# A nanobody against a Streptomyces acyl carrier protein

A glutamate projects from a leucine-rich helix of this Streptomyces acyl carrier protein, placing a negative charge beside a nonpolar surface. The binder that meets it is a nanobody of 117 residues. All structures and binding effects described here are computed predictions, not experimental findings.

Target sequence: MAVFDPSALLALPHDVSVLRALDVGVRAQILESRLCRTLGRALGVPPAHRIPADRPLRVLGVDSLLALHLKQQLERALRVRTVAHDQLREATLAQLAALLAEEVARPQEAAAAGVAGR

Starting nanobody: QVQLQESGGGLVQPGGSLRLSCAASGFVSSIVSMRWYRQAPGEEREFVAFISSIFGRTNYADSVKGRFTISRDNGKNTLYLQMNSLKPEDTAVYFCVATDDRVRRSWGQGTQVTVSS

The predicted pose of the binder on its target:
């Protein structure tokens, strides 16, 4: 059974630079598509199937063990603390993609957010 | 889809404290992050603080770091900004902003904070 590795979404250094240069909405769409494909492979879903992005991970088949692995990988890759793995199972792929898009934001704009002088 | 209402602003002396609240309603389950911005008269809006809903990450403008704390109430869909050691330069209208799972932003109407002797 394939192991979900969410750090692969951000593991390519030049890919992060490309994503950072995109509009945040476009960035979120790309990350959502990658999450859907990666989770589909980890869950053994046939390639022709699309994983719905608007459903909680729980209903997509992410059990407590997979959620714990996802939490650990996200915390390591993003150097953050996330919610408990049971609460993470209530998130949707659309929500995760939107958050990841913000985390990849340009360094000065993410800190300033108001774009004052940056 | 998300409605935001700020409260808790007012007049306070330098060195004082205020706690701002931002109540969220509507499709609140779609919110992925929230921010505080402020705008003084004649100036551009300025980022103050950020909190993400899933990652628990916070971030602050350098001008408020160590004095302001952003937080959320898990049960009430309410965002807070605890403002301590207030200075006259903190005088502004403070806005609550939510970002949803389509990366759309919703703004509150603002609450006035005035720091004056």
């Amino acid at each position: 059974m394939a192991v979900f590795d969410p750090s692969a979404l951000l593991a390519l250094p030049h890919d992060v630079s490309v994503l950072r240069a995109l509009d945040v909405g476009v960035r979120a769409q790309i990350l959502e598509s990658r999450l859907c494909r990666t989770l589909g492979r980890a869950l053994g879903v046939p390639p022709a199937h699309r994983i719905p992005a608007d459903r909680p991970l729980r209903v997509l088949g992410v059990d407590s063990l997979l959620a714990l692995h996802l939490k650990q990988q996200l915390e390591r890759a993003l150097r953050v603390r996330t919610v408990a793995h049971d609460q993470l199972r209530e998130a949707t792929l659309a929500q995760l993609a939107a958050l990841l898009a913000e985390e990849v934001a340009r360094p000065q704009e993410a800190a300033a957010a108001g774009v004052a002088g940056r | 889809q998300v409605q935001l209402q700020e409260s808790g602003g007012g007049l306070v002396q330098p060195g004082g404290s205020l706690r701002l609240s931002c109540a969220a309603s509507g499709f609140v389950s779609s919110i992925v992050s929230m921010r505080w911005y402020r705008q003084a008269p004649g100036e551009e809006r300025e980022f103050v603080a950020f909190i993400s809903s899933i990652f628990g990450r916070t971030n602050y403008a350098d001008s408020v770091k160590g004095r302001f704390t952003i937080s959320r109430d898990n049960g009430k869909n309410t965002l807070y900004l605890q403002m301590n050691s207030l200075k006259p330069e903190d005088t502004a209208v403070y806005f609550c902003v939510a970002t949803d799972d389509r990366v759309r932003r919703s703004w509150g109407q603002g609450t006035q904070v005035t720091v004056s002797s």

Residues are numbered sequentially along each chain, not by an antibody scheme. The glutamate is target E102, which takes a hydrogen bond from binder S33 and a salt bridge from binder R35, both in CDR1. CDR2 lies between that helix and the target loop from V80 to V83, while CDR3 reaches target V24 and E32. Each round mutates the working design, the best one so far.

## The binding loops around target Q95 and E32

Round 1 combines S53V in CDR2 with R102Y in CDR3. Binder S53 only grazes target V83 and L99, while binder R102 forms a salt bridge with target E32. Binding-wise, the variant is predicted to be impaired, and it is set aside. No reliable pose emerges. Tyrosine cannot replace the arginine's charge, a plausible cost, though the valine may also contribute.

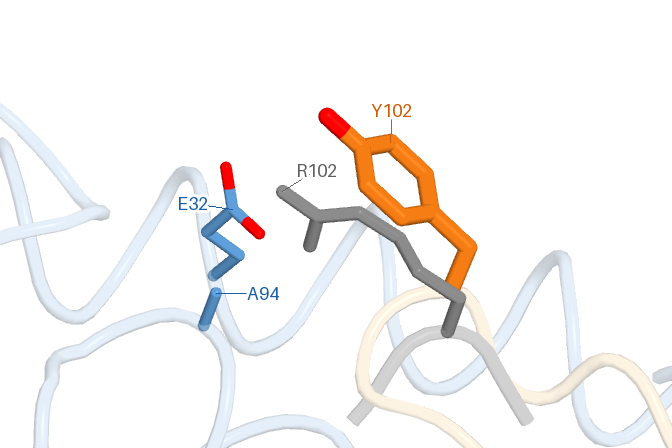
R102Y near target E32 and A94, with the old side chain in gray, the new one in orange and target residues in blue. In every panel, a dashed line is a polar contact in that particular model; some don't hold up in repeat predictions, and the text doesn't count them.

Round 2 tests S29D in CDR1, where the serine makes a backbone hydrogen bond to target Q95. Predicted binding after S29D is about the same, so the serine stays. Aspartate keeps the bond, as one would expect of a main-chain contact.

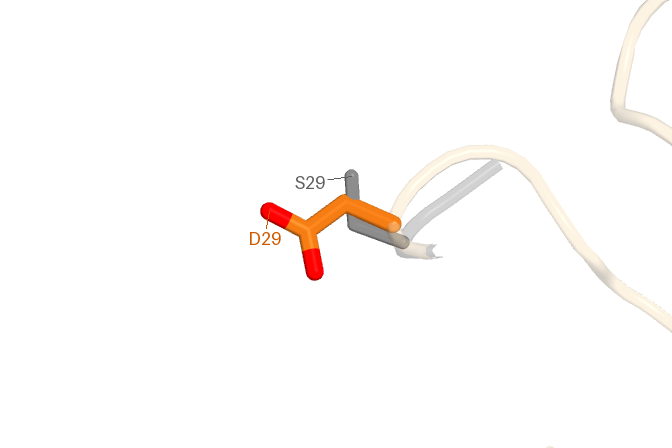
S29D, with no target residue close enough to be drawn.

Round 3 pairs S29F with I54K. Binder S29 has its backbone bond to target Q95, and binder I54 bonds backbone to backbone with target V83 while resting against A91, Q95, L96 and L99. In the modelled complex, the pair greatly reduces affinity and is dropped. The variant cannot be placed with confidence. A lysine charge among leucines is the likelier cause, but neither mutation is tested alone.

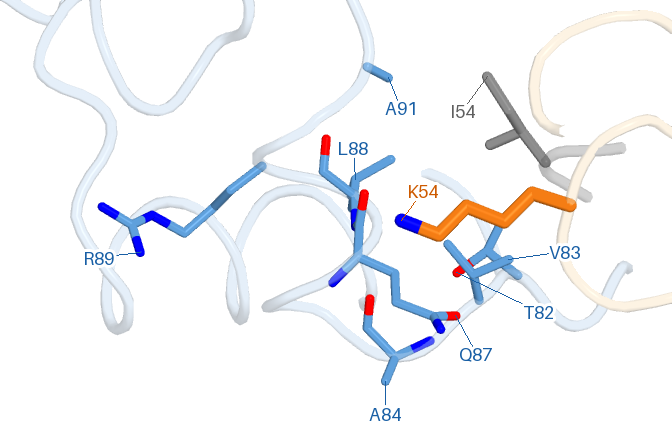
I54K, with the variant laid onto the earlier pose, beside target T82, V83, A84, Q87, L88, R89 and A91.

Round 4 introduces S29Y and F50Y, replacing the serine bonded to target Q95 and a CDR2 phenylalanine that barely reaches target E102. We'd expect this variant to bind more strongly than the working design, and both mutations are carried forward. Binder Y29 only brushes target Q95, and binder Y50 lies loosely by target L99, E102 and E103. These faint contacts neither explain the gain nor show which tyrosine supplies it.

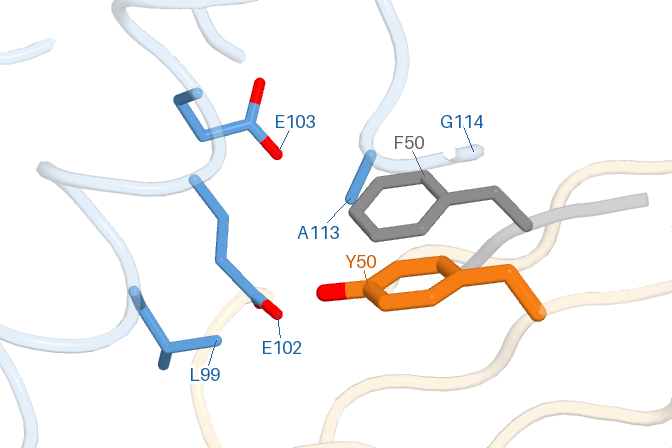
F50Y among target L99, E102, E103, A113 and G114.

## CDR2 and CDR3 along the helix

Round 5 makes I54L, where the isoleucine lies against target A91, Q95, L96 and L99. Binding-wise, the I54L variant is predicted to be improved, and it becomes the working design. Leucine keeps A91, L96 and L99, gives up Q95, and restores the backbone bond to target V83, which the previous working design lacks. Moving the branch point away from the main chain may let the two backbones approach while the patch stays covered.

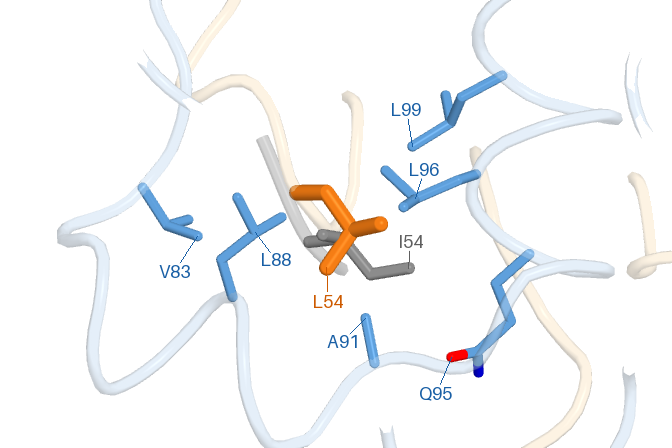
I54L surrounded by target V83, L88, A91, Q95, L96 and L99.

Round 6 changes CDR3 with T99S and D101K. Binder T99 is in marginal contact with target E102, and binder D101 sits against target A94 and Q95. Computed binding after these mutations is weaker, and neither is kept. The serine remains marginal, while the lysine retains both neighbors and adds a salt bridge to target D54. Elsewhere, binder F55 loses target T82. An exposed salt bridge may be worth too little to offset that disturbance, though the two mutations cannot be separated.

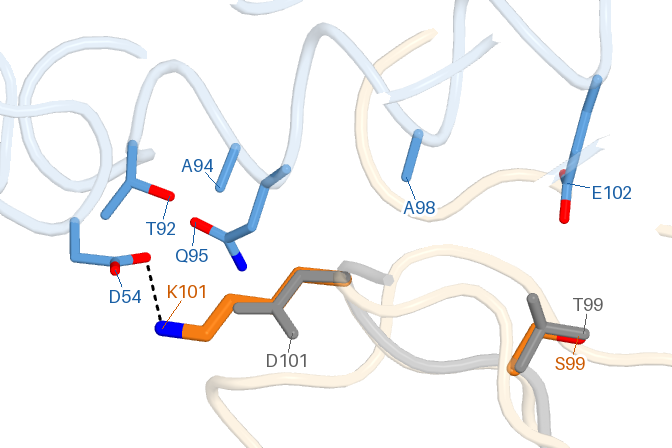
D101K and T99S with target D54, T92, A94, Q95, A98 and E102.

Round 7 tries D100N at a CDR3 aspartate that just skims target A98. For the modelled complex, this is an affinity-enhancing change, and it joins the working design. Asparagine touches A98 just as lightly, so the contacts offer no explanation. Removing a negative charge near an acidic site could help.

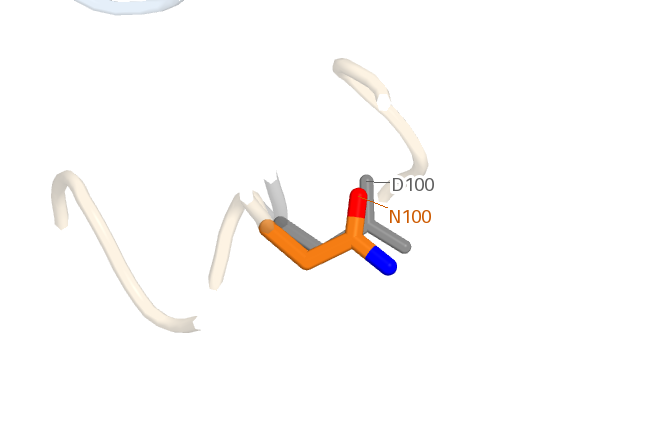
D100N, with no target residue near enough to appear.

Round 8 makes N59G in CDR2, where the asparagine lightly touches target A110, V115 and A116. For N59G, we'd expect binding to be weaker than the working design's, so the asparagine remains. Glycine has no lasting target contact. Two hydrogen bonds that the working design has by now acquired also disappear, from binder Y50 to target E102 and from binder R57 to the backbone of target L78. The flexible glycine probably loosens the strand that positions these neighbors.

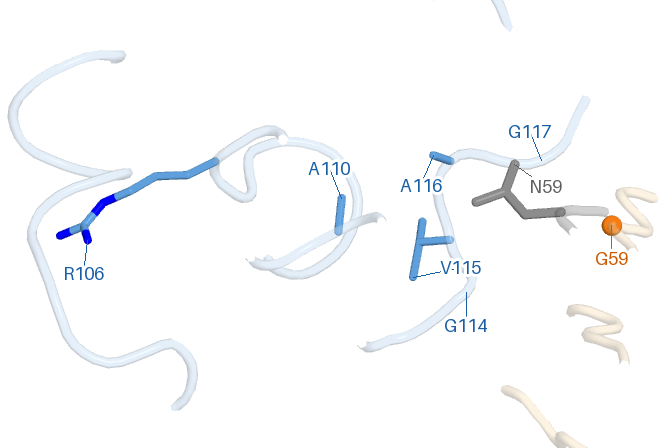
N59G near target R106, A110, G114, V115, A116 and G117.

## The aromatic positions of CDR2

Round 9 tests F55T. The binder's phenylalanine ring nestles among target L78, V80, T82, L96, L99, L100 and E103. Binding-wise, the F55T variant is predicted to be severely impaired, and it is discarded. Threonine packs only against target V83, and the nanobody shifts. Binder V32 leaves target L99, binder L54 loses its backbone bond to target V83, and binder R57 loses its bond to target L78. A small polar side chain apparently cannot fill this largely hydrophobic pocket or hold the surrounding contacts in register.

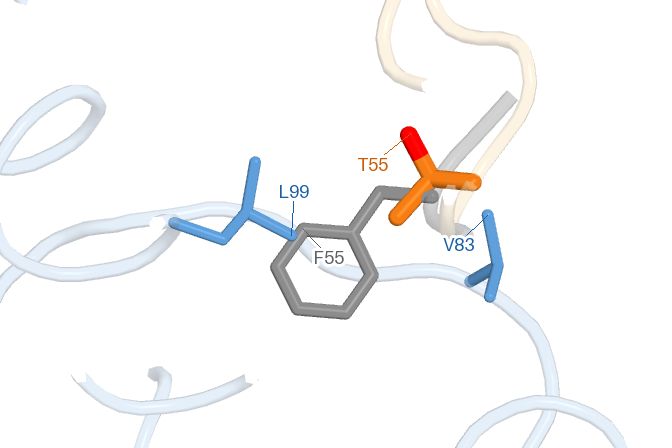
F55T by target V83 and L99, with the old binder laid onto the new pose.

Round 10 makes Y50D, replacing a tyrosine that hydrogen-bonds to target E102 and leans on target A116. Predicted binding after Y50D is much weaker, and the tyrosine is retained. Aspartate finds a salt bridge with target R106, but the pose moves and binder F55 loses target L96 and L100. A carboxylate cannot donate a hydrogen bond to E102 and would tend to repel it, which the new ion pair does not seem to repay.

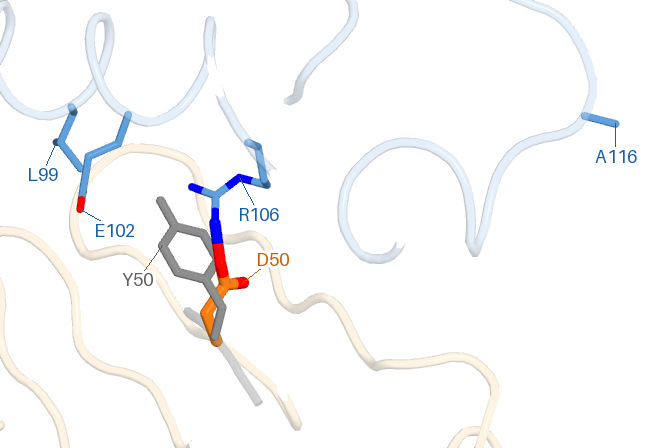
Y50D with target L99, E102, R106 and A116.

Round 11 combines F55T with R105G. Binder F55 fills the pocket around target V80, L99 and L100, while binder R105, in CDR3, grazes target A116, G117 and R118. In the computed complex, the combination sharply reduces affinity and is not adopted. No dependable pose is found. Round 9 suggests that F55T is enough to account for the loss, leaving the glycine's effect unknown.

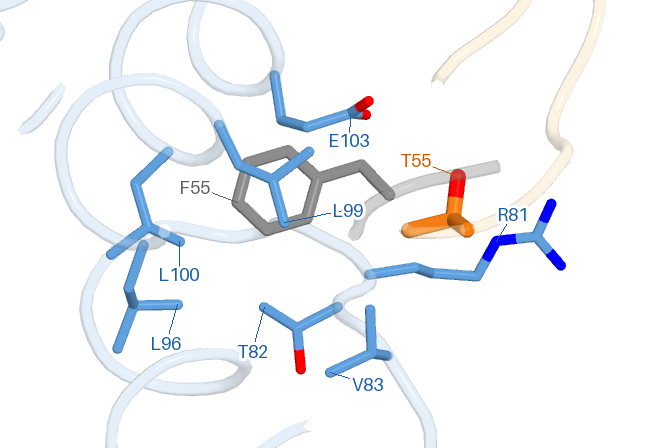
F55T with target R81, T82, V83, L96, L99, L100 and E103.

Round 12 pairs Y50N with R105H, removing the tyrosine bonded to target E102 and the arginine that brushes target A116 through R118. We'd expect binding far weaker than the working design's, which therefore stands. Asparagine makes no steady contact, and histidine barely meets target A113. The pose shifts, bringing binder W107 against target R118 and taking binder F55 off target L100. Asparagine can donate a hydrogen bond but is probably too short to reach E102, although the histidine may share the cost.

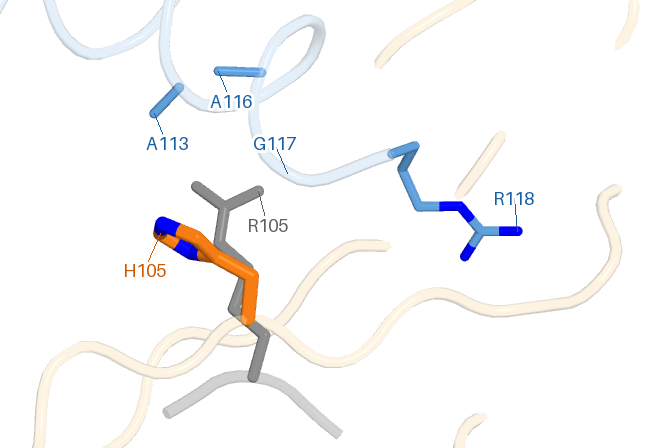
R105H near target A113, A116, G117 and R118.

Round 13 brings together R35Y and F55S. Binder R35 is the salt-bridge partner of target E102, and binder F55 occupies the hydrophobic pocket. Binding-wise, the variant is predicted to be greatly impaired, and both mutations are dropped. Its placement on the target is uncertain. Serine, like threonine, would leave the pocket largely empty, and tyrosine removes the countercharge to E102. Either could be responsible.

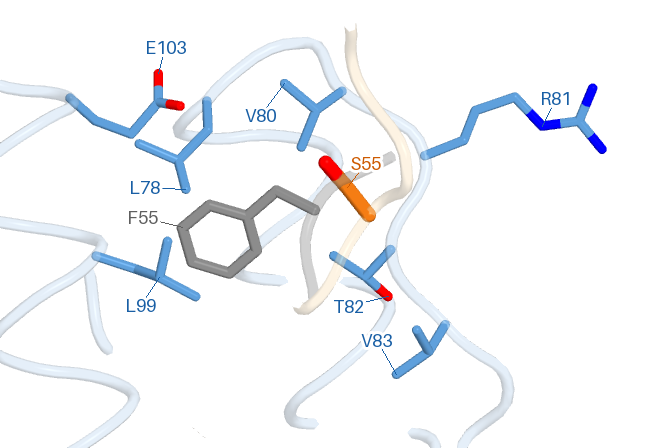
F55S, with the variant laid onto the earlier pose, among target L78, V80, R81, T82, V83, L99 and E103.

Round 14 makes Y50F, returning to the starting residue in place of the tyrosine that contacts target E102 and A116. Modelled binding after Y50F is much weaker, so Y50 stays. Phenylalanine scarcely touches E102, and binder R57 loses its bond to the target L78 backbone. Only a hydroxyl has been removed, which points to its hydrogen bond as important in this design. With the aspartate and asparagine results, this suggests the position needs both the ring's reach and a donor at its tip.

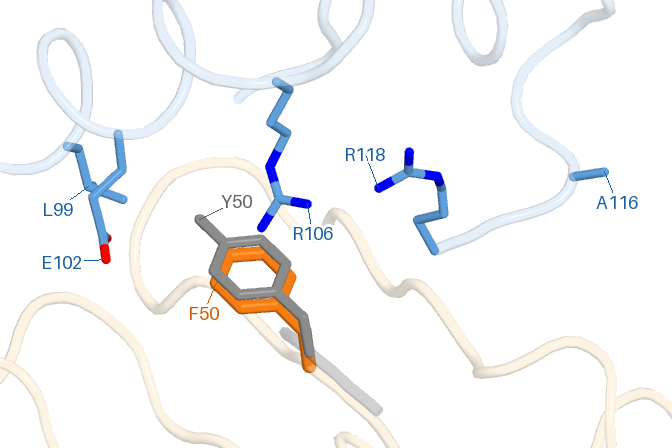
Y50F with target L99, E102, R106, A116 and R118.

## The target loop and the helix face

Round 15 tests G56L in CDR2, where the glycine barely meets target R81. For the modelled complex, G56L is an affinity-enhancing change, and it is carried forward. Leucine packs against target R81 and T82 and forms a backbone-to-backbone hydrogen bond with R81, although binder F55 gives up target L96. The side chain likely covers the nonpolar stem of the arginine and steadies the pairing of the two loops.

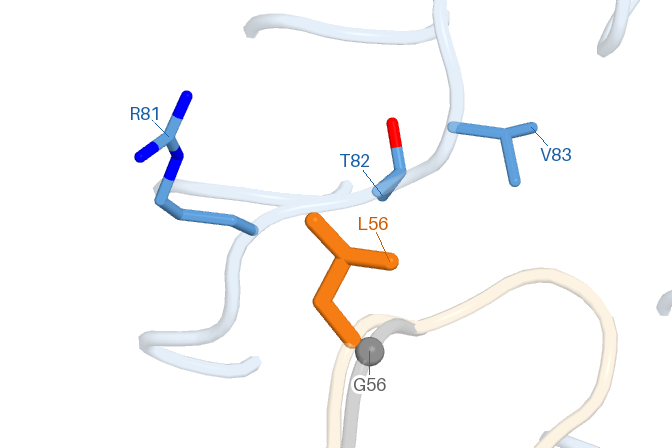
G56L beside target R81, T82 and V83.

Round 16 makes V32I in CDR1, where the valine rests on target Q95, A98 and L99. For V32I, we'd expect binding on par with the working design's, and valine is kept. Isoleucine holds the same contacts and also reaches target E102. Its extra carbon seems to fit but gains little beside a charged group.

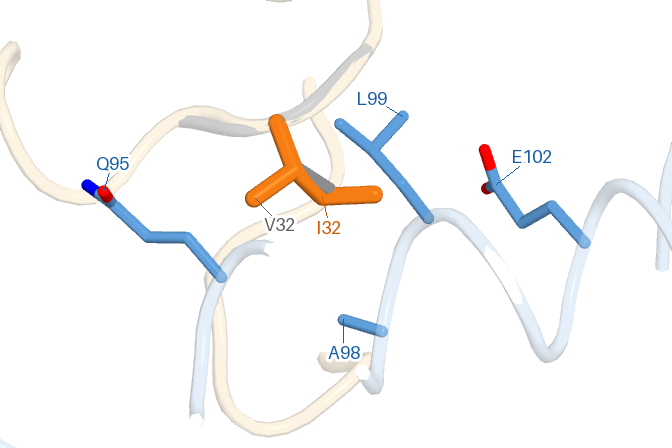
V32I against target Q95, A98, L99 and E102.

## What the target asks of a binder

The best design overall is the one from round 15, carrying S29Y, F50Y, I54L, G56L and D100N. It is predicted to bind far better than the starting nanobody, with a confidently modelled interface.

Final nanobody: QVQLQESGGGLVQPGGSLRLSCAASGFVYSIVSMRWYRQAPGEEREFVAYISSLFLRTNYADSVKGRFTISRDNGKNTLYLQMNSLKPEDTAVYFCVATNDRVRRSWGQGTQVTVSS

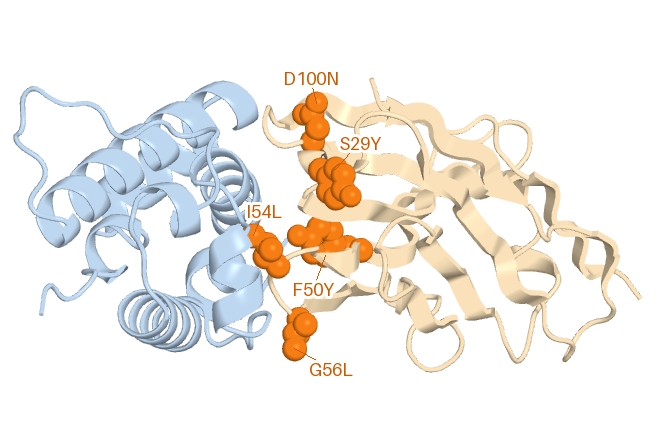
The final complex, with the target in pale blue, the binder in pale orange and side chains that differ from the start as orange spheres.

The predictions favor a hydrophobic CDR2 tip. Binder position 55 suits a large nonpolar ring among target L78, V80, T82 and L99. Leucines at binder positions 54 and 56 add packing on either side and pair their backbones with target V83 and R81.

Around this core, the models favor donors and positive charges facing the target's glutamates. Binder Y50, S33 and R35 meet target E102, binder R57 pairs with target E103, and binder R102 pairs with target E32. Of these, only the tyrosine is tested on its own. Binder position 32 accepts valine or isoleucine, position 29 tolerates varied side chains, and position 100 does better with asparagine than aspartate.

The predictions argue against small polar residues at binder position 55, a shorter or hydroxyl-free residue at 50, glycine at 59 and, less certainly, a charge at 54. They also give no reason to seek a new peripheral salt bridge at the expense of the packing around binder F55.